The target was a chromophore lyase of the CpcS/CpeS family from an unclassified Gloeocapsa, a member of a group of cyanobacterial proteins that attach bilin pigments to light-harvesting proteins. The binder was a nanobody of 112 residues, and both chains were numbered sequentially from their first residue. Every structure and outcome here was computed rather than measured: the effects described were a structural model's likely but unverified predictions.

Target sequence: MEIQEFLDLSVGNWFCQRTTYLLNPEKAENSKSEMTITPLDSAHPDSVRLRQEHHLDTNQTLVGIKSAWNNSVDWGKPKIEGSSLLVVVPDQQHPHTGKLLQSTNLKDQPSLLGNYLIGKDDALTLTVTTPEMTISERIWFPSANFRLRTSFIEAKAGWIKTSFYSEIRKMSPS

Starting binder sequence: EVQLVESGGGLVQAGGSLRLSCVASGIIVEDEALAWYRQPPGNERDWVATILYDKTKYADSVKGRFTVSRDNAKNTLYLQMNSLEPEDTATYYCWDMDTLIWGQGTLVTVSS

In silico complex, binder last:
Amino acid sequence: MEIQEFLDLSVGNWFCQRTTYLLNPEKAENSKSEMTITPLDSAHPDSVRLRQEHHLDTNQTLVGIKSAWNNSVDWGKPKIEGSSLLVVVPDQQHPHTGKLLQSTNLKDQPSLLGNYLIGKDDALTLTVTTPEMTISERIWFPSANFRLRTSFIEAKAGWIKTSFYSEIRKMSPS
Amino acid sequence: EVQLVESGGGLVQAGGSLRLSCVASGIIVEDEALAWYRQPPGNERDWVATILYDKTKYADSVKGRFTVSRDNAKNTLYLQMNSLEPEDTATYYCWDMDTLIWGQGTLVTVSS
């Protein structure tokens, strides 16, 4: 599976369940959210800005996604929402690998530069390293309507946060 | 949306004290893994202190001098800095580990 196909499969509305473990101190948390993923084309001002910030200008037609989520379905929890942008820059001769650029829609937040890899198992691995932390995510589709994601964050302070996400595509009204 | 706003920075003499505040919205401070980082002029951000529930951790350089705490009613994270040294001069940031959101920073200058 190529990265464009992977991102196309991600587009949609998702019901998400997440289990998070902090490993030092040890703590477990469960949460629910709804997530909408929409396409972000390479000509979009945000896509252009991210590539320019990281000096990754290219003539290729590239694709990204915008993800927006909220926890309104998580009854009894404080209401939280967020969004992010993901832009990919495939390697020219090896499109199963490349750079990724990620940012939030919040002002003054640093954008992140990382790498992606799609393995032979059609799983997408994302890796971001900053002075403060290392983030590794693995994402795959057991079927077109079922998406799994694991996240591993290791902070400089020795904190380790792991998350497992089960994401089910929401059915369109009929 | 998640927003973290630091305040309380300023100029202080060596040996002095300051208390920094980080007011949060869009998250519940009681439930989050929150941290203080600092960026000395011309250097990378360095970890200072972390709090989650009743657990706190400190960088070796600040142990015994700095205390992280929170006021859950005000949804605010604090950093009490005592026995300040010129090496503590930096922009101080609060950070939420779950959302990866940074505050804008507050400048602390410690003069000799």

In the starting pose, the binder lay across target strands that presented Leu22, Met133, Ile153, Trp159 and Lys161, and reached nearby loops at Pro25 and Gln109. From the second binding loop (CDR2), Thr50 and Lys57 rested on the target's Trp159, Leu52 met Leu22 and Pro25, and Tyr53 covered Lys27. From the third loop (CDR3), Trp95 sat on Met133, Met97 touched Ile153, Trp159 and Lys161, and Asp98 formed salt bridges with Arg18 and Lys161. Leu100 and Ile101 extended the contact toward Ile135 and Leu106. At the edge, the framework residue Trp102 gave a backbone hydrogen bond to Gln109 and lay against Pro110 and Glu132.

The first variant carried valine in place of Ala33, in the first binding loop (CDR1). In terms of binding, this mutation was predicted to be neither a gain nor a loss relative to the running best. Ala33 had made no steady contact with the target, whereas Val33 touched Leu22 and Trp159. The added contact was greasy against greasy, yet it brought no predicted benefit, perhaps because a slightly larger side chain added too little surface to matter. The starting design stayed the parent sequence.

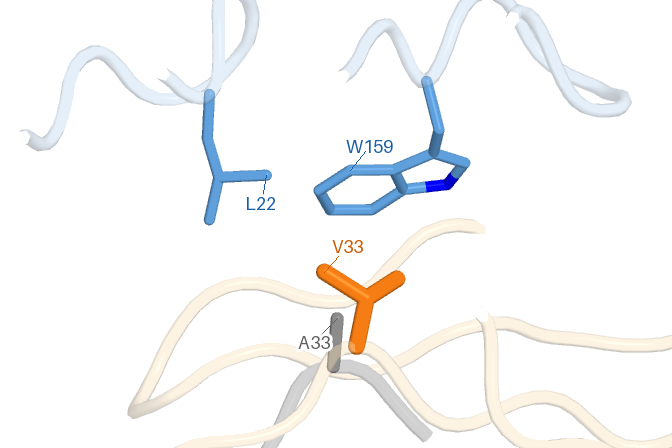
Close-up of valine in place of Ala33, with the old side chain in gray, the new one in orange and the target's Leu22 and Trp159 in blue. The close-ups each come from a single predicted structure, whose polar contacts are dashed; the text goes by what most predictions agree on, which may be fewer bonds.

Next came tyrosine in place of Lys57, in CDR2. The outcome of this mutation was a large predicted loss of binding to the target. Lys57 had laid its long side chain along the target's Trp159. With Tyr57 the model could not settle on a placement it trusted, so no new contacts could be read. Tyrosine is aromatic and might have been expected to suit a tryptophan, but its bulkier, more rigid ring may not have fitted where the flexible lysine did. The parent sequence was kept.

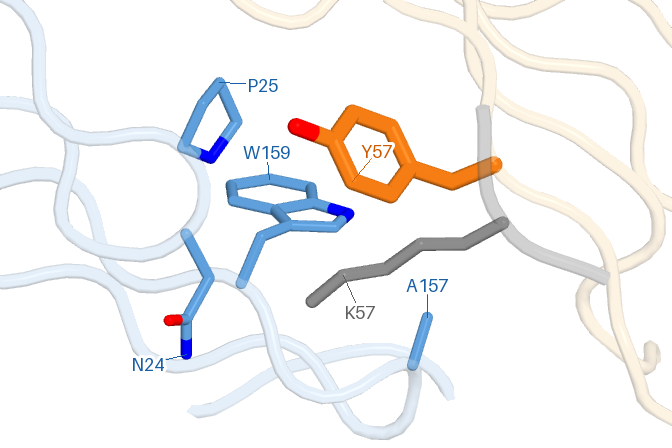
Close-up of tyrosine in place of Lys57, with the target's Asn24, Pro25, Ala157 and Trp159.

The following variant had phenylalanine in place of Met97, in CDR3. In this variant, the binder's hold on the target was predicted to be much stronger. Met97 had touched Ile153, Trp159 and Lys161; Phe97 kept all three and added Leu22, Ala155 and Ile160. Nearby, the binder's Trp95 gained contact with Ala155, while Ile28, Trp47 and Leu52 gave up their contacts with Pro78, Ala157 and Leu22. The likely reason was that an aromatic ring covered this mostly hydrophobic patch more fully than methionine's thin chain. One awkward feature appeared: the binder's Asp98 now sat close to the target's Glu29, which carries the same negative charge. Phe97 was carried forward into a new parent sequence.

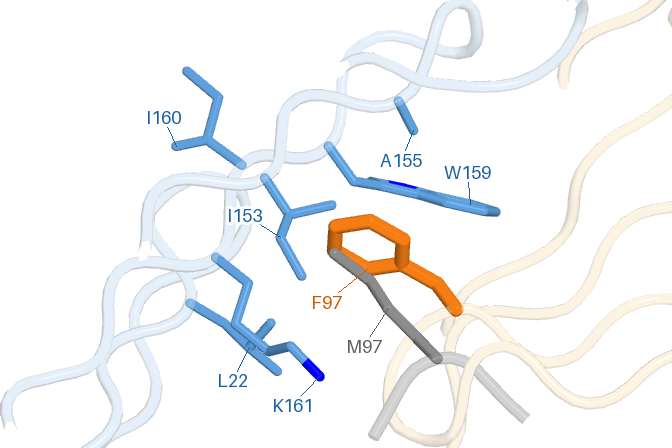
Close-up of phenylalanine in place of Met97, with the target's Leu22, Ile153, Ala155, Trp159, Ile160 and Lys161.

On that parent, the next variant placed tyrosine in place of Leu52, in CDR2. Modeling suggested that, upon this mutation, the binder lost affinity for the target, by a plain margin. Leu52 had rested on the target's Pro25, and Tyr52 did the same, so the direct contact survived. Away from the mutation, Trp95 lost its contact with Glu132. Tyrosine's larger, partly polar side chain may have been less at ease here than compact leucine, though the contacts alone did not settle the matter. Leu52 was retained.

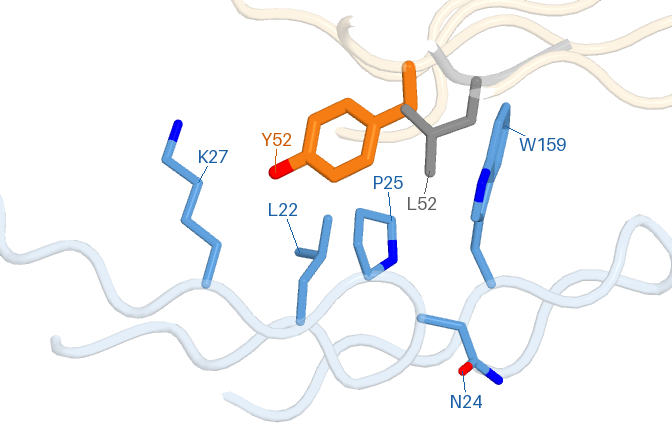
Close-up of tyrosine in place of Leu52, with the target's Leu22, Asn24, Pro25, Lys27 and Trp159.

Attention then moved to asparagine in place of Asp98, beside Phe97 in CDR3. This mutation may render the binder, relative to the running best, more potent at binding the target, a plain predicted improvement. Asp98 had held Lys161 through both a salt bridge and a backbone hydrogen bond, while sitting near the like-charged Glu29. Asn98 gave up the salt bridge, kept the backbone hydrogen bond and touched Leu22. Asparagine is close to aspartate in size but uncharged, so relief from repulsion by Glu29 probably outweighed the lost salt bridge. Asn98 was carried forward along with Phe97.

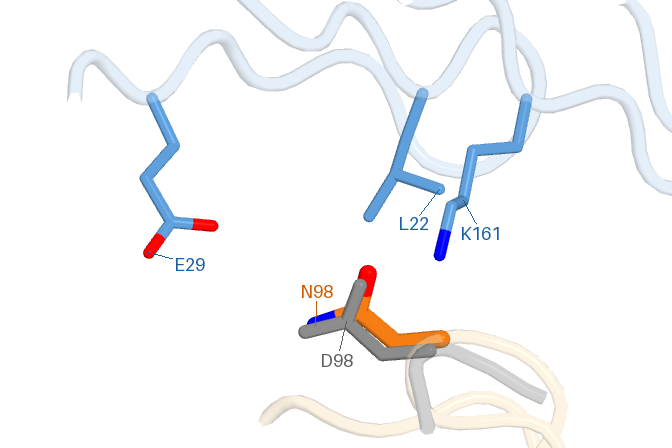
Close-up of asparagine in place of Asp98, with the target's Leu22, Glu29 and Lys161.

With Asn98 in place, position 97 was revisited by putting methionine in place of Phe97. In terms of binding, this mutation was predicted to be a large step backward from the running best. Met97 still touched Ala155, Trp159, Ile160 and Lys161, but it no longer reached Leu22 or Ile153. Asn98 lost Leu22 and Trp95 lost Glu132, while Trp47 regained Ala157 and Tyr53 formed a hydrogen bond to Lys27. The new contacts did not make up for the change, which was consistent with the aromatic ring itself being valuable at this patch. Phe97 stayed.

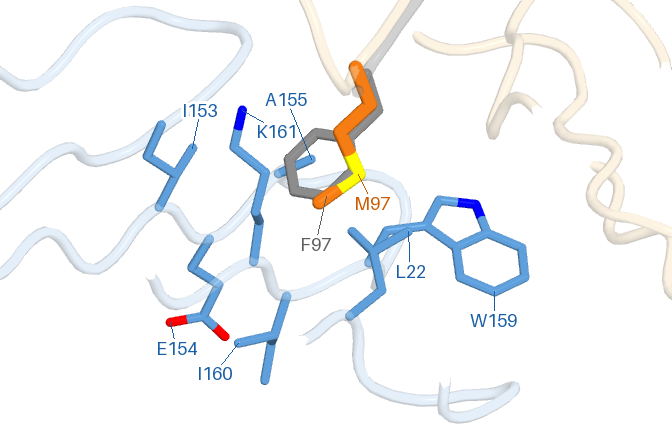
Close-up of methionine in place of Phe97, with the target's Leu22, Ile153, Glu154, Ala155, Trp159, Ile160 and Lys161.

Position 33 was then tested again, this time with tryptophan in place of Ala33. The outcome of this mutation was a large predicted loss of binding to the target. In the parent sequence, Ala33 lightly met Trp159. Trp33 reached Leu22, Trp159, Ile160 and Lys161, but the whole binder moved to a different pose. Asp31 lost its backbone hydrogen bond to Lys27, Tyr53 left Pro25 and Trp95 left Ala155, while Glu1, Ile28 and Trp47 picked up contacts with Leu106, Pro78 and Ala157. The large ring was probably too bulky for the space alanine had occupied. Ala33 was kept.

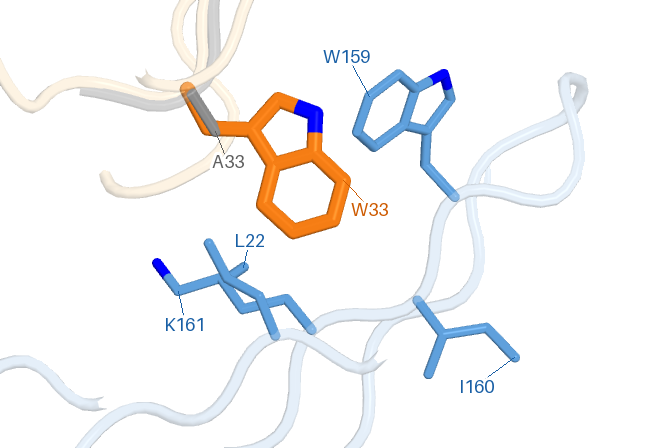
Close-up of tryptophan in place of Ala33, the old binder laid onto the new pose, with the target's Leu22, Trp159, Ile160 and Lys161.

Another variant carried tryptophan in place of Asn98. In this variant, the binder's hold on the target was predicted to be weaker, by a plain margin. Asn98 had touched Leu22 and bonded to Lys161 through its backbone. Trp98 kept that bond and spread over Thr20, Leu22, Lys27 and Glu29, so it made more contacts than its predecessor. At the same time, Asp31 lost its backbone hydrogen bond to Lys27. A large, mostly greasy ring may have been a poor match for the charged Lys27 and Glu29, and extra contact did not translate into a better prediction. The parent sequence retained Asn98.

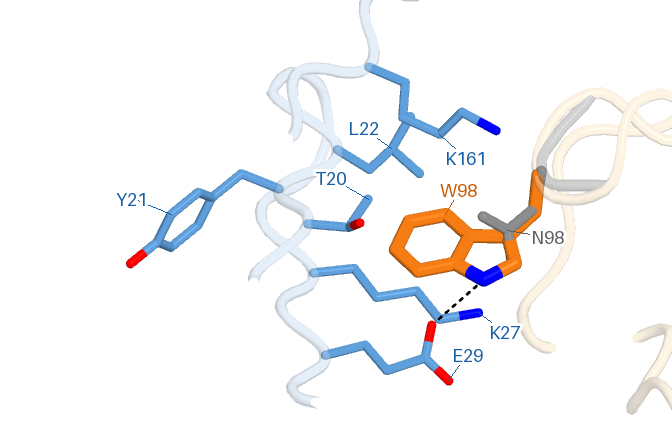
Close-up of tryptophan in place of Asn98, with the target's Thr20, Tyr21, Leu22, Lys27, Glu29 and Lys161.

The next variant had isoleucine in place of Phe97. Modeling suggested that, upon this mutation, the binder lost affinity for the target by a large margin. Of the six target residues that Phe97 had touched, Ile97 kept only Trp159. Tyr53, Trp95 and Asn98 also lost their contacts with Pro25, Ala155 and Leu22, and Trp47 gained only Ala157. Isoleucine is hydrophobic but smaller and not aromatic, so it probably could not span the patch. Phe97 was retained.

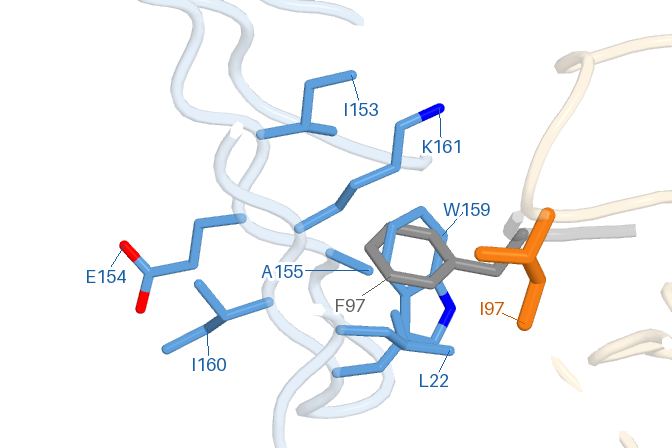
Close-up of isoleucine in place of Phe97, with the target's Leu22, Ile153, Glu154, Ala155, Trp159, Ile160 and Lys161.

A charged side chain followed at the same position, with arginine in place of Phe97. This mutation may render the binder, relative to the running best, far less potent at binding the target. Phe97 had covered Leu22, Ile153, Ala155, Trp159, Ile160 and Lys161; for Arg97 the model gave no placement reliable enough to interpret. A positive charge was likely unwelcome among those hydrophobic residues and close to Lys161, which is also positive. The parent sequence did not change.

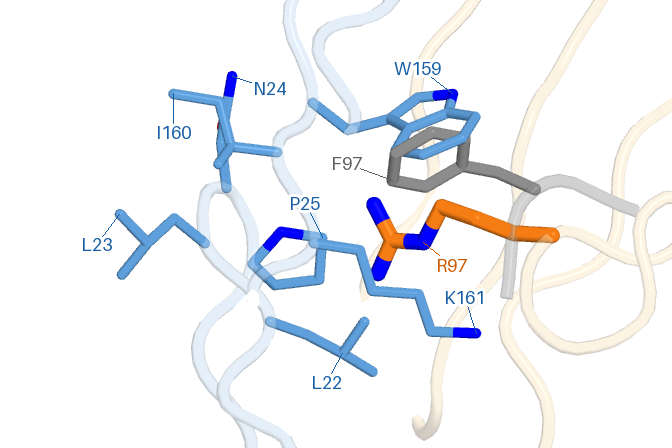
Close-up of arginine in place of Phe97, with the target's Leu22, Leu23, Asn24, Pro25, Trp159, Ile160 and Lys161.

Leucine in place of Phe97 was modelled next. In terms of binding, this mutation was predicted to be a large step backward from the running best. Leu97, like Ile97 before it, touched only Trp159. Leu52 lost its own contact with Trp159 and Asn98 lost Leu22, while Glu1, Ile28 and Trp47 made contacts farther out with Leu106, Pro78 and Ala157. Leucine supplied greasiness without a ring, and that was apparently not enough. Phe97 remained in the parent sequence.

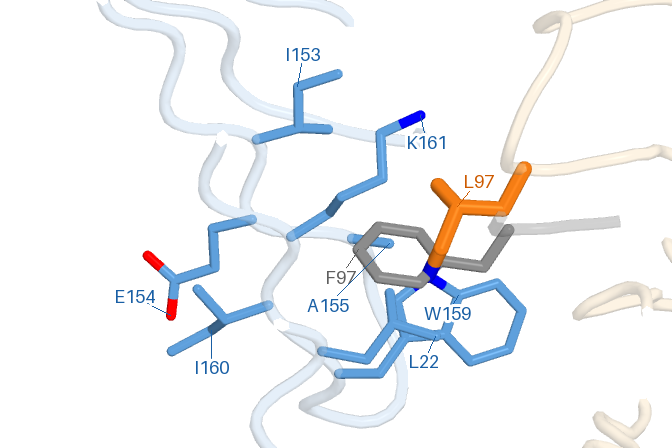
Close-up of leucine in place of Phe97, with the target's Leu22, Ile153, Glu154, Ala155, Trp159, Ile160 and Lys161.

The work then returned to CDR2, with arginine in place of Ile51. The outcome of this mutation was a large predicted loss of binding to the target. Ile51 had only grazed Trp159, and Arg51 made no steady contact at all. The disturbance showed elsewhere: Asp31 lost its backbone bond to Lys27, Ala33 lost Trp159 and Trp95 lost Glu132, while Trp47 gained Lys156 and Ala157 and Tyr53 formed a hydrogen bond to Lys27. Replacing a greasy side chain with a long, charged one may have upset the loop, but the direct contacts did not explain so large an effect. Ile51 was kept.

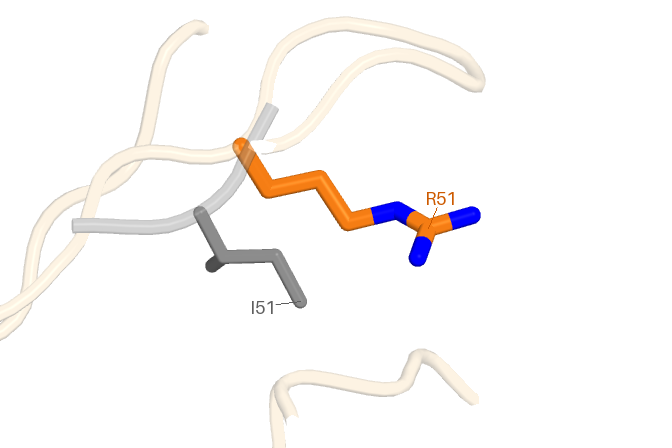
Close-up of arginine in place of Ile51, where no target residue was close enough to be drawn.

A similar puzzle came with alanine in place of Leu34, in CDR1. In this variant, the binder's hold on the target was predicted to be much weaker. Leu34 had met Trp159 only marginally, and so did Ala34. Phe97 gained a backbone hydrogen bond to Lys161, while Asn98 lost Leu22. The contacts therefore gave little account of the drop; the smaller side chain may have left nearby binder residues less well supported. Leu34 stayed.

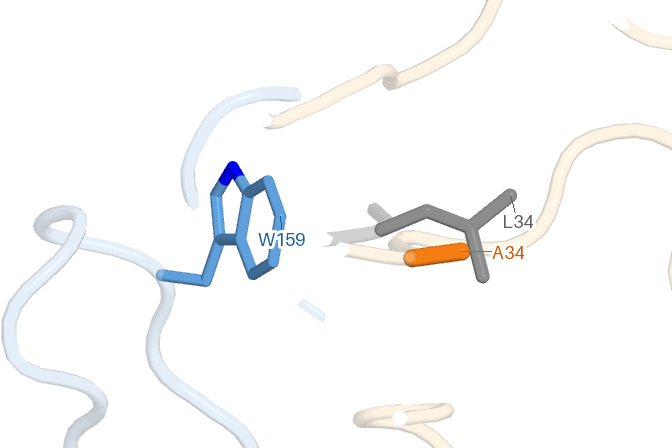
Close-up of alanine in place of Leu34, with the target's Trp159.

Valine in place of Ala33 was then tried again, now alongside Phe97 and Asn98. Modeling suggested that, upon this mutation, the binder lost affinity for the target by a large margin. Val33 touched Leu22 and Trp159, just as it had in the starting design, but its neighbors fared differently. Tyr53 exchanged Pro25 for a hydrogen bond to Lys27, Trp95 lost Glu132 and Asn98 lost Leu22, while Glu1 and Trp47 gained Leu106 and Ala157. With Phe97 already touching Leu22 and Trp159, there was probably less room for added bulk. Ala33 was retained.

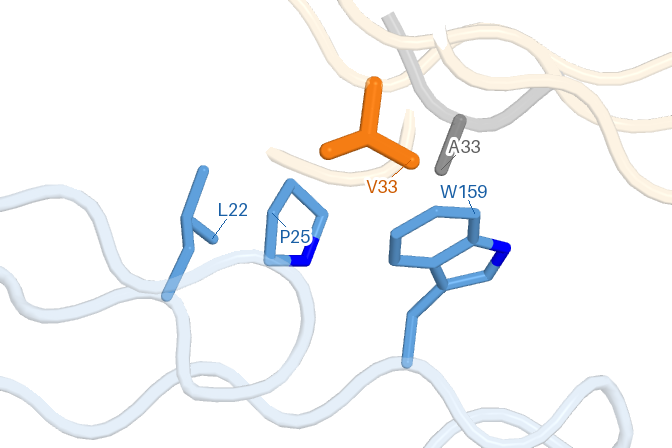
Close-up of valine in place of Ala33 in the later parent sequence, with the target's Leu22, Pro25 and Trp159.

Near the end of CDR3, the next variant had threonine in place of Ile101. This mutation may render the binder, relative to the running best, far less potent at binding the target. Ile101 had rested against Gln109 in a target loop. For Thr101, the model offered no dependable placement. Threonine is smaller and more polar, so a loss of hydrophobic surface was a plausible cause, although a single contact with Gln109 seemed a thin basis for so large a drop. Ile101 was kept.

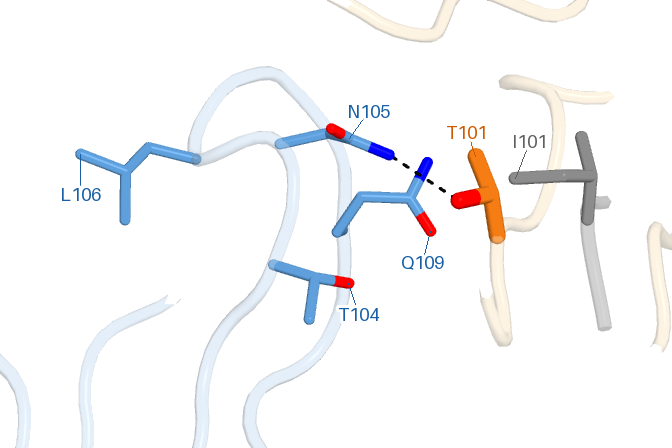
Close-up of threonine in place of Ile101, with the target's Thr104, Asn105, Leu106 and Gln109.

In CDR1, serine in place of Asp31 came next. In terms of binding, this mutation was predicted to be neither a gain nor a loss relative to the running best. Asp31 had held Lys27 through a backbone hydrogen bond, and Ser31 held it in the same way. Because the bond came from the backbone, exchanging the side chain probably cost little. Asn98 did lose its contact with Leu22, without any evident predicted penalty. The parent sequence kept Asp31.

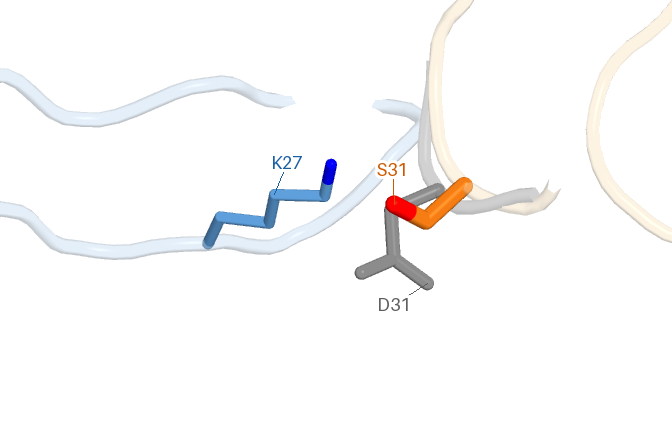
Close-up of serine in place of Asp31, with the target's Lys27.

The last variant carried lysine in place of Trp95, at the start of CDR3. The outcome of this mutation was a large predicted loss of binding to the target. Trp95 had covered Glu132, Met133 and Ala155. Lys95 could not be placed with confidence, so its contacts remained unknown. Lysine's charge is opposite to that of Glu132, but any such attraction evidently did not compensate in the model, probably because the broad hydrophobic surface of tryptophan was gone. Trp95 was retained.

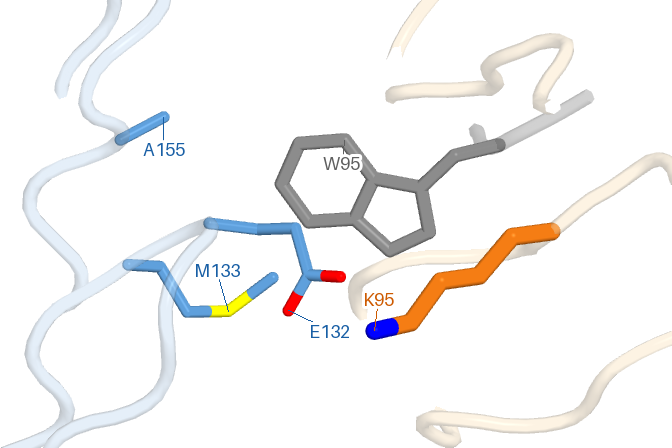
Close-up of lysine in place of Trp95, with the target's Glu132, Met133 and Ala155.

The best design overall was therefore the starting nanobody with phenylalanine in place of Met97 and asparagine in place of Asp98. It was predicted to bind far better than the start, with moderate confidence in its modelled interface.

Final binder sequence: EVQLVESGGGLVQAGGSLRLSCVASGIIVEDEALAWYRQPPGNERDWVATILYDKTKYADSVKGRFTVSRDNAKNTLYLQMNSLEPEDTATYYCWDFNTLIWGQGTLVTVSS

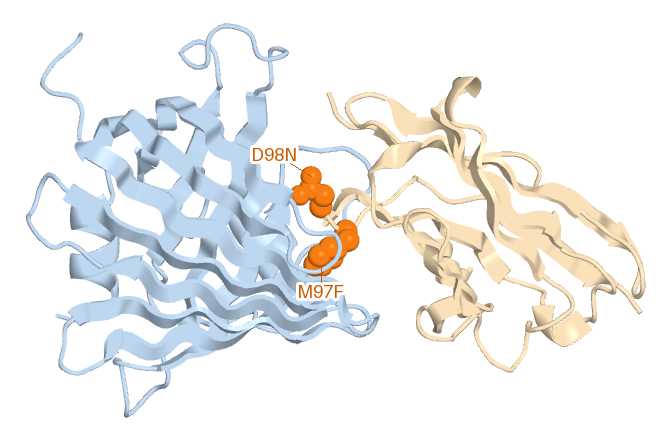
The whole final complex, with the target in pale blue, the binder in pale orange and the side chains that differ from the start as orange spheres.

Taken together, the predictions favored a binder that set an aromatic ring at position 97 against the target's patch of Leu22, Ile153, Ala155, Trp159, Ile160 and Lys161. Phenylalanine did this best; methionine, leucine, isoleucine and arginine were all predicted to be far worse. Beside it, position 98 favored a small, uncharged polar residue that kept the backbone bond to Lys161. Aspartate brought a negative charge near Glu29, and tryptophan was too much of a change despite its wider contact.

Trp95 and Ile101 appeared to want their hydrophobic side chains, though only one replacement was tried at each. Leu52 was favored over tyrosine, and Lys57 over tyrosine in the starting design. Position 33 favored small alanine once Phe97 and Asn98 were present, whereas valine had been tolerated before them. Ile51 and Leu34 mattered in the model despite slight contact with the target, for reasons that stayed unclear. Asp31 could become serine without a predicted cost, since its backbone made the bond to Lys27.

What the predictions advised against was charge within the hydrophobic patch, negative charge close to Glu29, and bulk beside Trp159 where space was already taken. They also warned against counting contacts as a guide: Trp33 and Trp98 each touched more of the target than the residue they replaced, and both were predicted to bind less well.